The target is a putative cadmium-transporting ATPase from Eubacteriales, possibly just one domain of it.

Target sequence: MKKIYALENVTCTHCAQVTEAHVNSLTGVTSAMVSFKLKKLTVNMDDDKEAEIDSQIQKILAKPFYCKNCPNR

Starting minibinder: SMMLKKKRKAKKIVNKGKKIIKKGKEPKKNRKKFKKLMKKMAPLLNEILPPARQKEFGDIYIAKALRIAKAPSDDGLENIMEIIDDQ

Here is the predicted structure of the unmutated complex.
């Protein structure tokens, strides 16, 4: 199944890529892709693991990536 | 500058990848070409970052290039172009 998440708290493309990598590491995630321009995270996942994966993604998105060396700050 | 040269090289690789996808599915030869292009792309994505950021993000961009090589898509290549343009 496919789900789309809003990325309103992400302030740079590099932070978005860290989020993408973290989501891709989750068990049951088939693929995940971030668009910084569209402020969206698109995730394809196993249907039978949707609730667990959704909970983990919400936790990841609630903790914005700390980036001391962000070029856009 | 050195950064601009690396950006141009990375964009050329993205465009070559788009051409392979546009041609559709060929035999194993086209898949091998695409995988080779993504392996060339990974260090370039890292090299366009400032040195301090290369320690933090290098493995992330290598993993991203490998994911795209595993499942070639226009969306993946456009996402890489977005990263290059943001530098």
């Amino acid at each position: 199944m496919k789900k789309i998440y809003a990325l309103e708290n992400v302030t740079c493309t590099h932070c978005a890529q860290v989020t993408e990598a973290h989501v891709n590491s989750l068990t049951g995630v088939t693929s995940a892709m971030v668009s910084f321009k569209l402020k969206k995270l698109t995730v394809n996942m196993d249907d039978d693991k949707e609730a667990e994966i959704d909970s983990q993604i919400q936790k990841i998105l609630a903790k914005p990536f700390y980036c001391k060396n962000c070029p856009n700050r | 500058s050195m950064m601009l040269k690396k950006k141009r090289k990375a964009k050329k690789i993205v465009n070559k990848g788009k051409k392979i996808i546009k041609k559709g599915k060929e035999p194993k030869k086209n898949r091998k070409k695409f995988k080779k292009l993504m392996k060339k792309m990974a260090p370039l994505l890292n090299e366009i970052l400032p040195p301090a950021r290369q320690k933090e993000f290098g493995d992330i961009y290598i993993a991203k290039a490998l994911r795209i090589a595993k499942a070639p898509s226009d969306d993946g290549l456009e996402n890489i172009m977005e990263i290059i343009d943001d530098q």

All structures and outcomes here are computed predictions, with no binding measurements behind them.

## Trial 1

The binder mutations Phe57→His and Asp86→Asn together rank higher than the start, and this variant becomes the template, the design on which further mutations are made. On the binder's third helix, His57 still packs against target His14 and Val18 but loses Cys67. On its fourth, Asn86 stays against target Thr13 without the former hydrogen bond. Binder Gln87 also loses its bond to target His14, while binder Glu82 gains packing and a backbone hydrogen bond at target Phe36. That gain may outweigh the losses, though neither mutation can be credited alone.

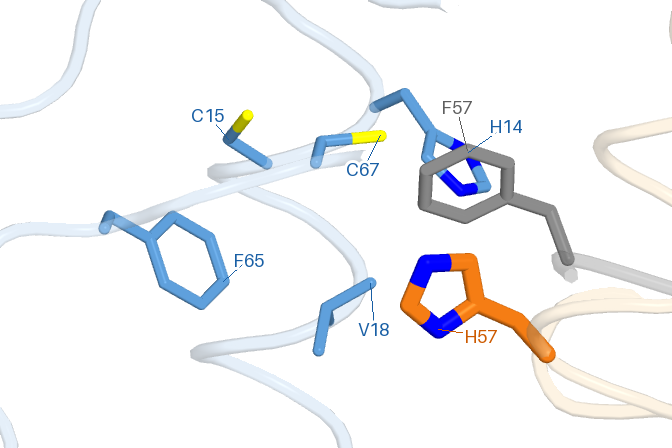
Phe57→His, with the old side chain gray, the new one orange, and target residues including His14, Val18 and Cys67 blue. Each close-up shows one of several predicted models, with close polar atoms joined by dashes; the discussion ignores those that don't recur across predictions.

## Trial 2

With Leu49→Met and Tyr61→Glu, the design ranks far lower, and the model cannot place it reliably. The loop residue Leu49 only grazes target His14, whereas Tyr61 hydrogen-bonds to it and packs against both it and target Gln17. Exchanging that aromatic ring for a carboxylate is the likelier cause.

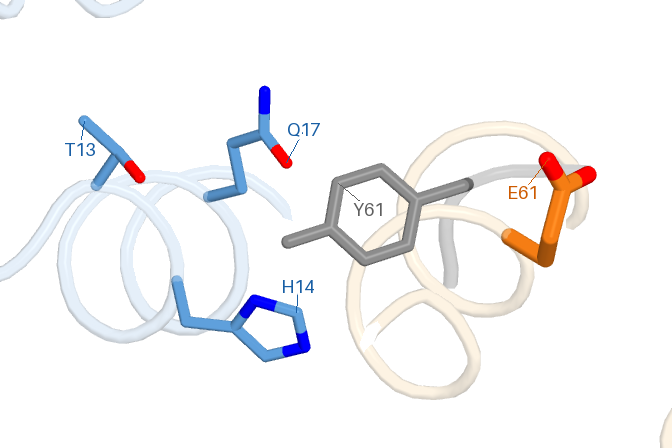
Tyr61→Glu beside target Thr13, His14 and Gln17.

## Trial 3

Glu56→Lys and Asn79→Ser make the design more likely to bind, by the model, and both join the template. Position 56 lets go of target Lys68, and Ser79 still rests on target Met33 but lacks asparagine's hydrogen bond to the Val34 backbone. Binder Arg53 also loses its bond to the backbone of target Asn69, and binder His57 leaves target Val18. These losses do not explain the improvement.

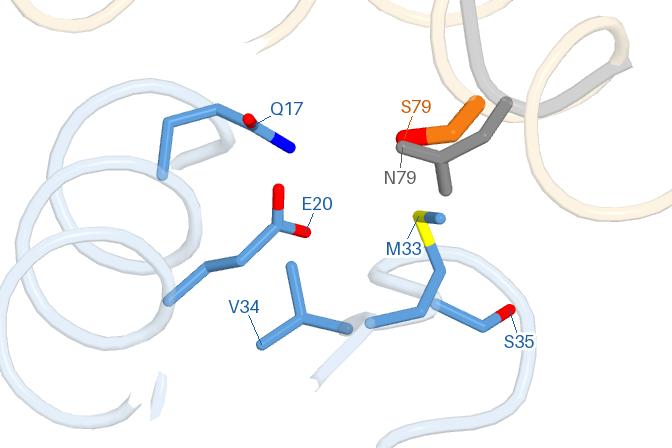
Asn79→Ser near target Met33, Val34 and Ser35.

## Trial 4

Pairing Ile60→Val with Glu82→Pro lowers the ranking. Valine, one carbon smaller, keeps target Gln17 and Ala21 but misses Val18, which binder His57 now touches. Proline gives up glutamate's hydrogen bonds to the target backbone at Phe36 and Lys37, and may also strain the binder's fourth helix. Either mutation could be responsible.

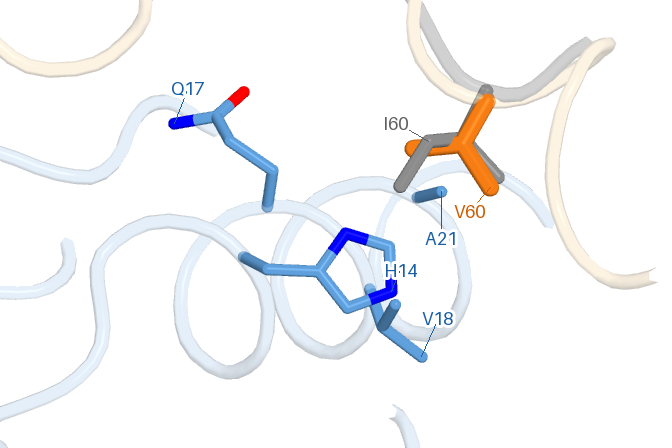
Ile60→Val with target Gln17, Val18 and Ala21.

## Trial 5

The variant with Arg53→Trp and Tyr61→Asn ranks far lower. Tryptophan retains arginine's packing on target His14 and Pro71 and adds Cys70, while binder Pro50 also meets target Pro71. Asn61, however, holds none of tyrosine's contacts, and the added packing apparently cannot compensate.

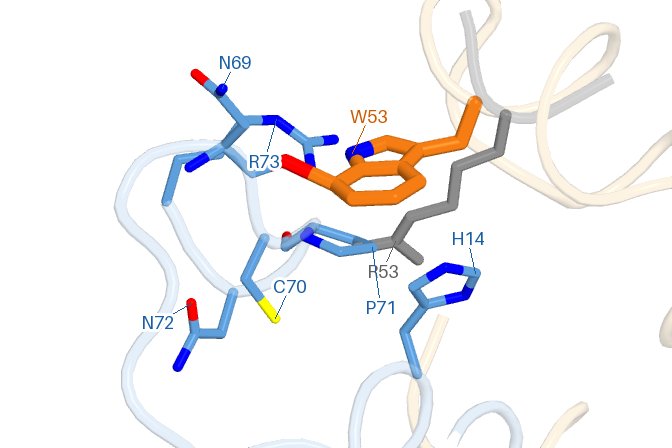
Arg53→Trp beside target His14, Cys70 and Pro71.

## Trial 6

Arg53→Lys with Tyr61→His is far less likely to bind, by the model. Lysine preserves the charge but loses target His14 and Pro71; histidine preserves a ring but only brushes target Gln17. Binder Ile68 and Ser79 gain contacts with target Met33 and Val34, respectively, without rescuing the design. Chemical resemblance seems insufficient when reach and shape change.

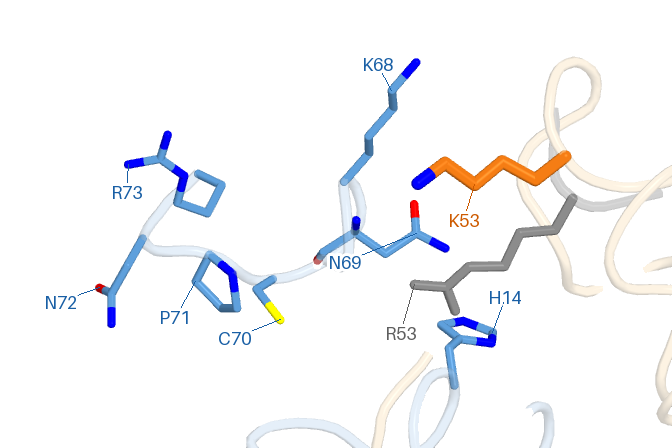
Arg53→Lys with target His14 and the stretch from Lys68 to Arg73.

## Trial 7

His57→Gln and Gly76→Ile rank far below the template, and no dependable complex emerges. In the template, His57 lies against target His14 and Gly76 just reaches target Met33. Losing the ring or crowding in a branched side chain might each hurt, but the trial cannot separate them.

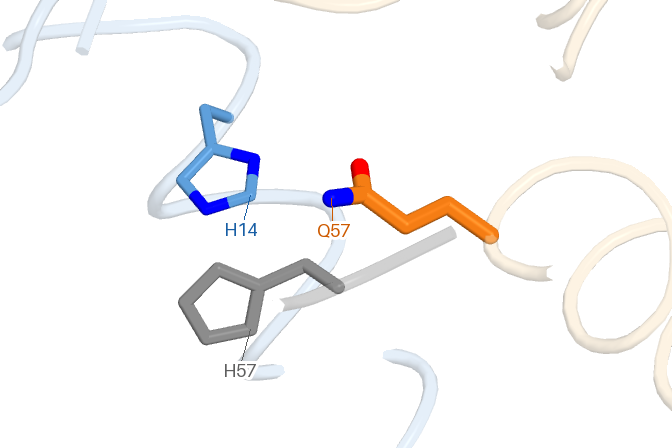
His57→Gln near target His14, with the variant laid onto the template's pose.

## Trial 8

On its own, Tyr61→Thr ranks far lower. Threonine makes no lasting contact with target His14 or Gln17, and the effect spreads: binder Ile60 loses target Val18, and binder Ser79 loses target Met33. This isolates the importance of Tyr61, whose ring probably both provides packing and carries the hydroxyl within bonding distance.

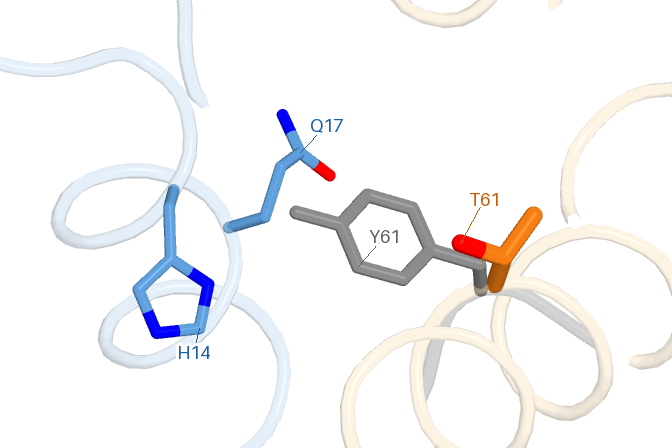
Tyr61→Thr opposite target His14 and Gln17.

## Trial 9

Asp75→Glu leaves the ranking about the same, so the template keeps aspartate. Both acids merely skim target Met33, suggesting that an extra methylene matters little at this edge of the interface.

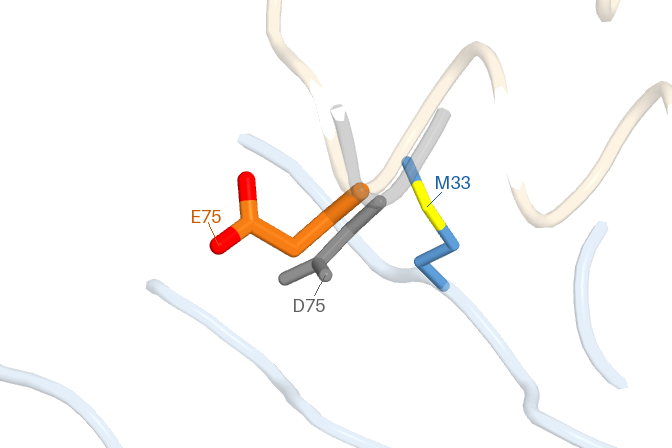
Asp75→Glu next to target Met33.

## Trial 10

Combining Arg53→Phe and His57→Asn makes binding less likely, by the model. Phe53 keeps target His14 and trades Pro71 for Asn69 and Cys70. Asn57 keeps its packing on target His14 and adds a hydrogen bond. The contacts offer no clear reason for the decline, and an extra hydrogen bond evidently does not guarantee a higher rank.

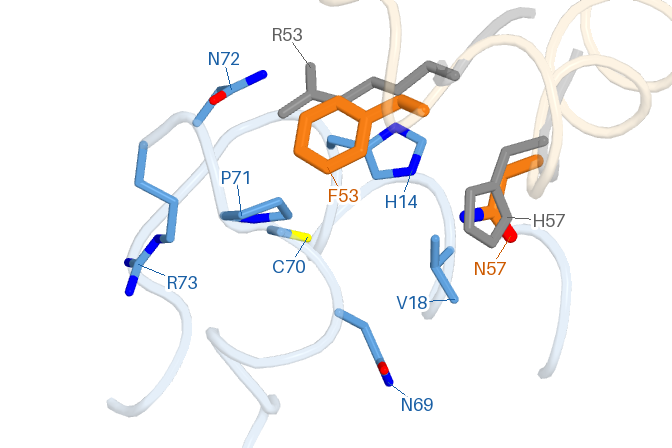
Arg53→Phe and His57→Asn among target His14, Asn69, Cys70 and Pro71.

## Trial 11

The single mutation Lys64→Glu ranks far lower, leaving the binder's placement uncertain. Lys64 packs against and hydrogen-bonds to target Gln17, and forms a salt bridge with target Glu20. Reversing the charge would put two acids face to face, plausibly turning attraction into repulsion.

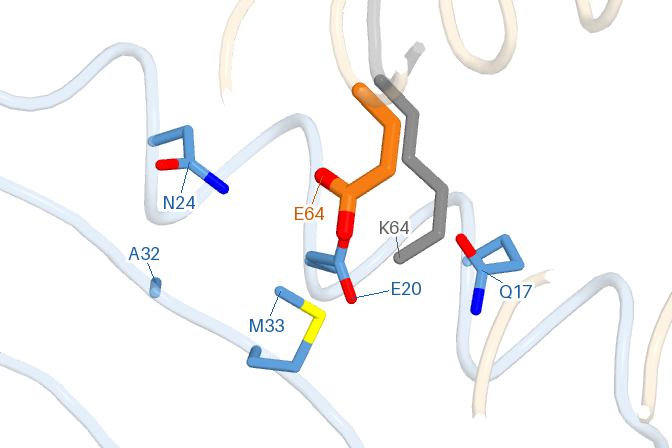
Lys64→Glu near target Gln17 and Glu20, overlaid on the template's pose.

## Trial 12

With Tyr61→Gln, the model finds binding far less likely. Glutamine loses target His14 and makes only glancing contact with Gln17. Although it can form hydrogen bonds, its flexible chain appears to be no substitute for tyrosine's broad, rigid ring.

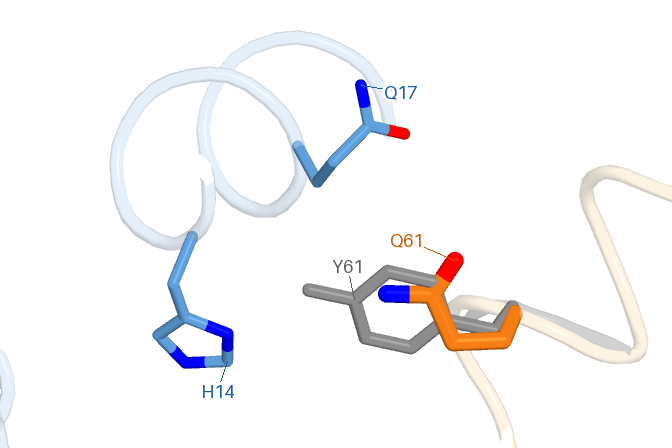
Tyr61→Gln facing target His14 and Gln17.

## Trial 13

His57→Asn plus Lys64→Val ranks far lower and yields no trustworthy binding arrangement. Valine cannot reproduce lysine's polar bonds to target Gln17 and Glu20. Since Asn57 can still contact target His14 in trial 10, losing the lysine is the stronger suspect.

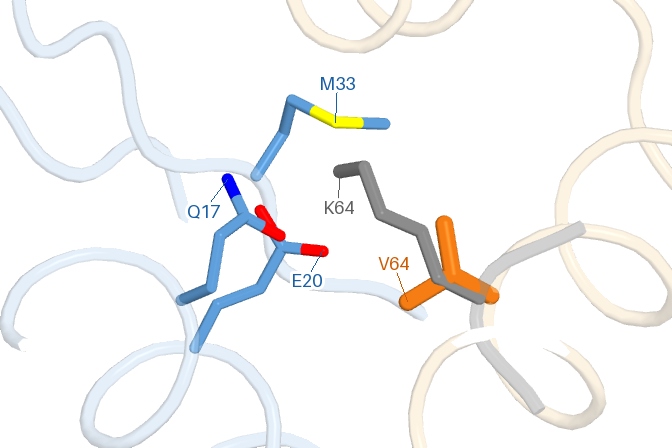
Lys64→Val beside target Gln17, Glu20 and Met33, superimposed on the template's pose.

## Trial 14

Asn46→Tyr ranks higher and is carried into the template. Neither side chain at this position, on the binder's second helix, touches the target consistently. Binder His57 does regain its packing on target Val18, so the benefit may be indirect, but the contacts do not show how it arises.

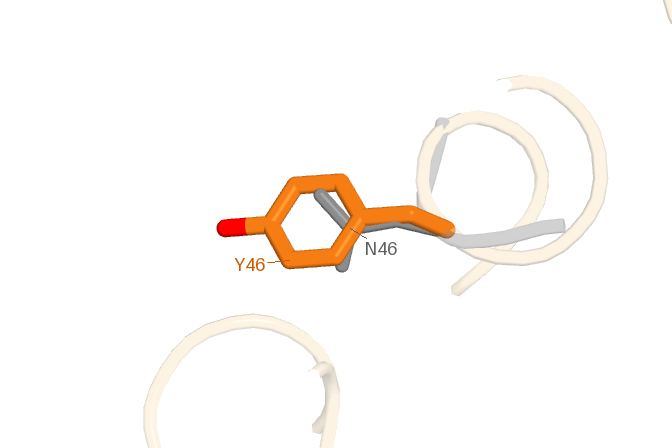
Asn46→Tyr, with no target residue close enough to draw.

## Trial 15

Together, Arg53→Gln and Arg67→Ser fall far below the new template. Gln53 maintains contact with target His14 and also reaches Pro71. Ser67 loses both the salt bridge to target Glu20 and the packing on Asn24, which points to the missing long, positive side chain at position 67 as the probable cost.

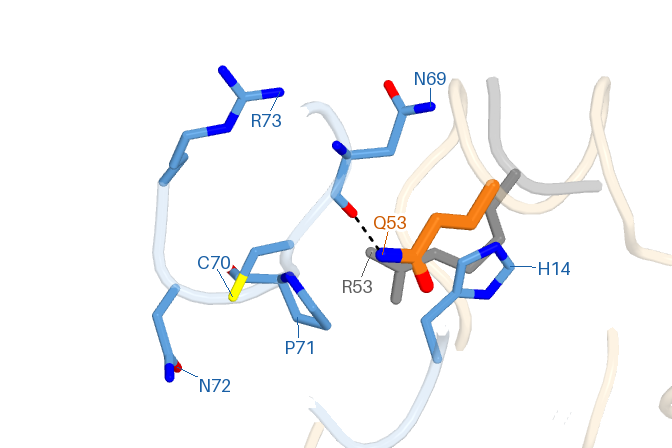
Arg53→Gln alongside target His14 and Pro71.

## Trial 16

A design bearing Arg53→Trp and Glu82→Phe ranks lower. Tryptophan extends from target His14 to Cys67, Cys70 and Pro71. Phe82 lies against target Thr13, Phe36 and Lys37 but cannot make glutamate's hydrogen bonds to the backbone, and binder Asn86 loses target Thr13. Broader aromatic packing may be a poor exchange for those interactions.

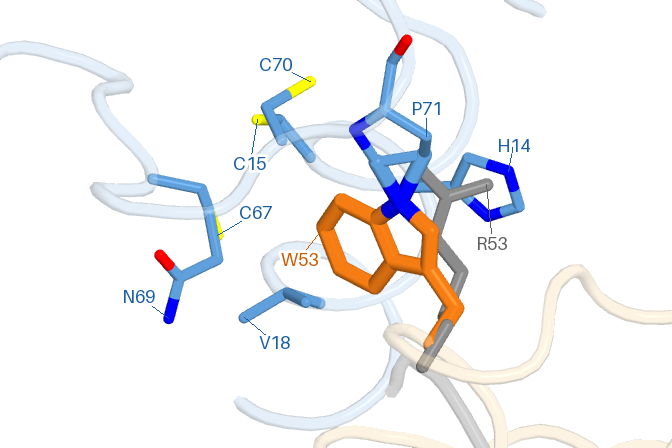
Arg53→Trp with target His14, Cys67, Cys70 and Pro71.

## Trial 17

Lys64→Arg and Glu82→Ala leave the design far less likely to bind, by the model. Arginine keeps the salt bridge to target Glu20 but abandons Gln17 and bonds to the Val34 backbone. Alanine loses the hydrogen bonds to the target's Phe36–Lys37 loop, and the binder shifts. Charge alone may not suffice at position 64, though the alanine could also explain the drop.

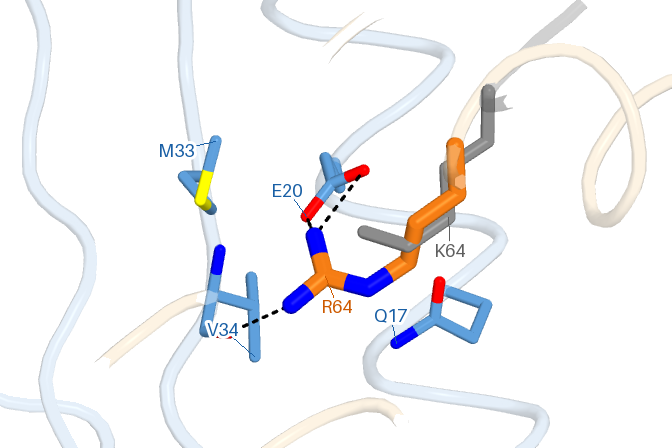
Lys64→Arg among target Gln17, Glu20 and Val34.

## Trial 18

For Tyr61→Asn with Asp75→Leu, the ranking is far lower. Leucine packs on target Met33 and Thr42, where aspartate hardly reaches, and binder Ser79 and Glu82 gain hydrogen bonds to target Val34 and Ser35, respectively. Yet Asn61 again disengages, and binder His57 loses target Val18. The missing tyrosine probably outweighs the gains.

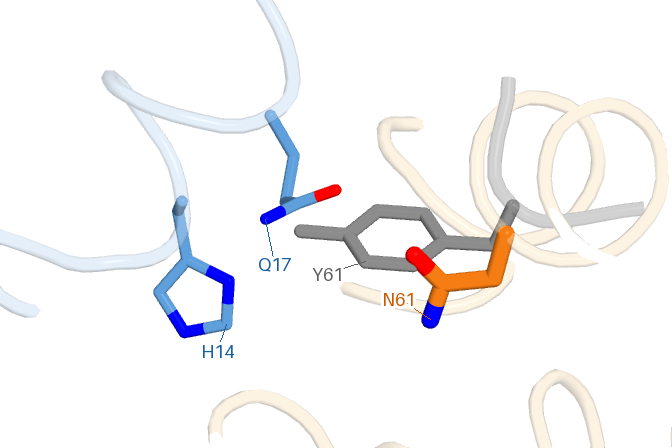
Tyr61→Asn near target His14 and Gln17.

## Trial 19

Ile60→Thr and Tyr61→Ser rank far lower, with no convincing docked structure. The two original side chains together cover target His14, Gln17, Val18 and Ala21. Small polar replacements presumably leave too little surface to pack against that helix.

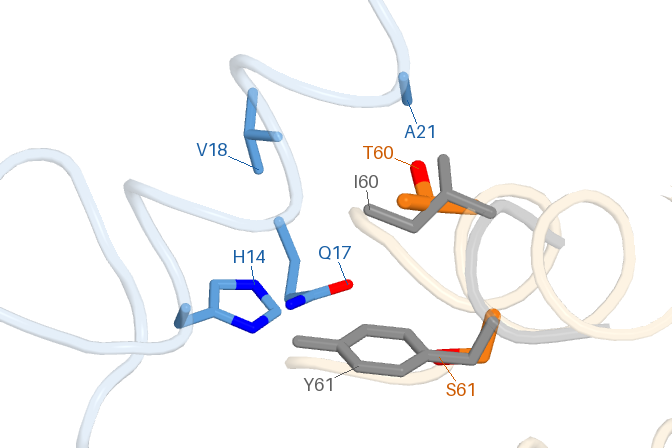
Ile60→Thr and Tyr61→Ser opposite target His14, Gln17, Val18 and Ala21.

## The resulting design

The best design is the template from trial 14, carrying Asn46→Tyr, Glu56→Lys, Phe57→His, Asn79→Ser and Asp86→Asn. It ranks far higher than the start, and its interface is predicted with confidence.

Final sequence: SMMLKKKRKAKKIVNKGKKIIKKGKEPKKNRKKFKKLMKKMAPLLYEILPPARQKKHGDIYIAKALRIAKAPSDDGLESIMEIIDNQ

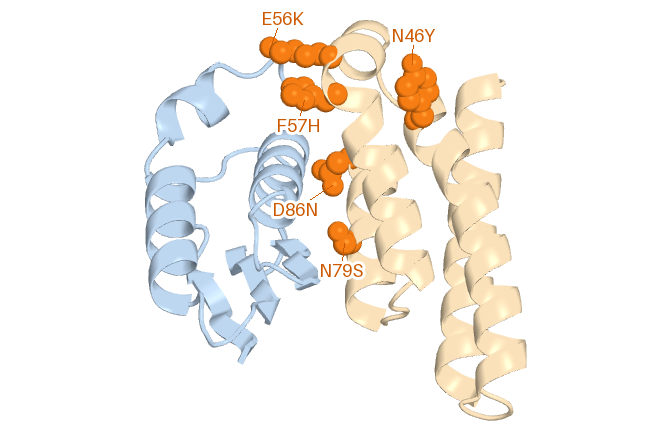
The whole final complex, with the target pale blue, the binder pale orange and side chains that differ from the start as orange spheres.

## What this target wants

The predictions favor a binder whose third helix lies along the target helix running from Thr13 to Asn24. Binder position 61 calls for tyrosine against target His14 and Gln17, and position 64 for lysine linking target Gln17 and Glu20. Single mutations support both choices.

Evidence from paired mutations is less direct. It favors hydrophobic Ile60 over target Val18 and Ala21, positive Arg67 beside target Glu20, and Arg53 and His57 around target His14. On the binder's fourth helix, it favors Glu82 bonding to the target backbone at Phe36 and Lys37. Binder Ile83 and Asn86 complete the modelled interface at target Gln17 and Thr13, while binder Tyr46 helps without steady contact.

By these predictions, avoid smaller or non-aromatic replacements for binder Tyr61, loss or reversal of positive charge facing target Glu20, and sacrificing the hydrogen bonds of binder Glu82. In the variants tried, extra packing elsewhere never makes up for those losses.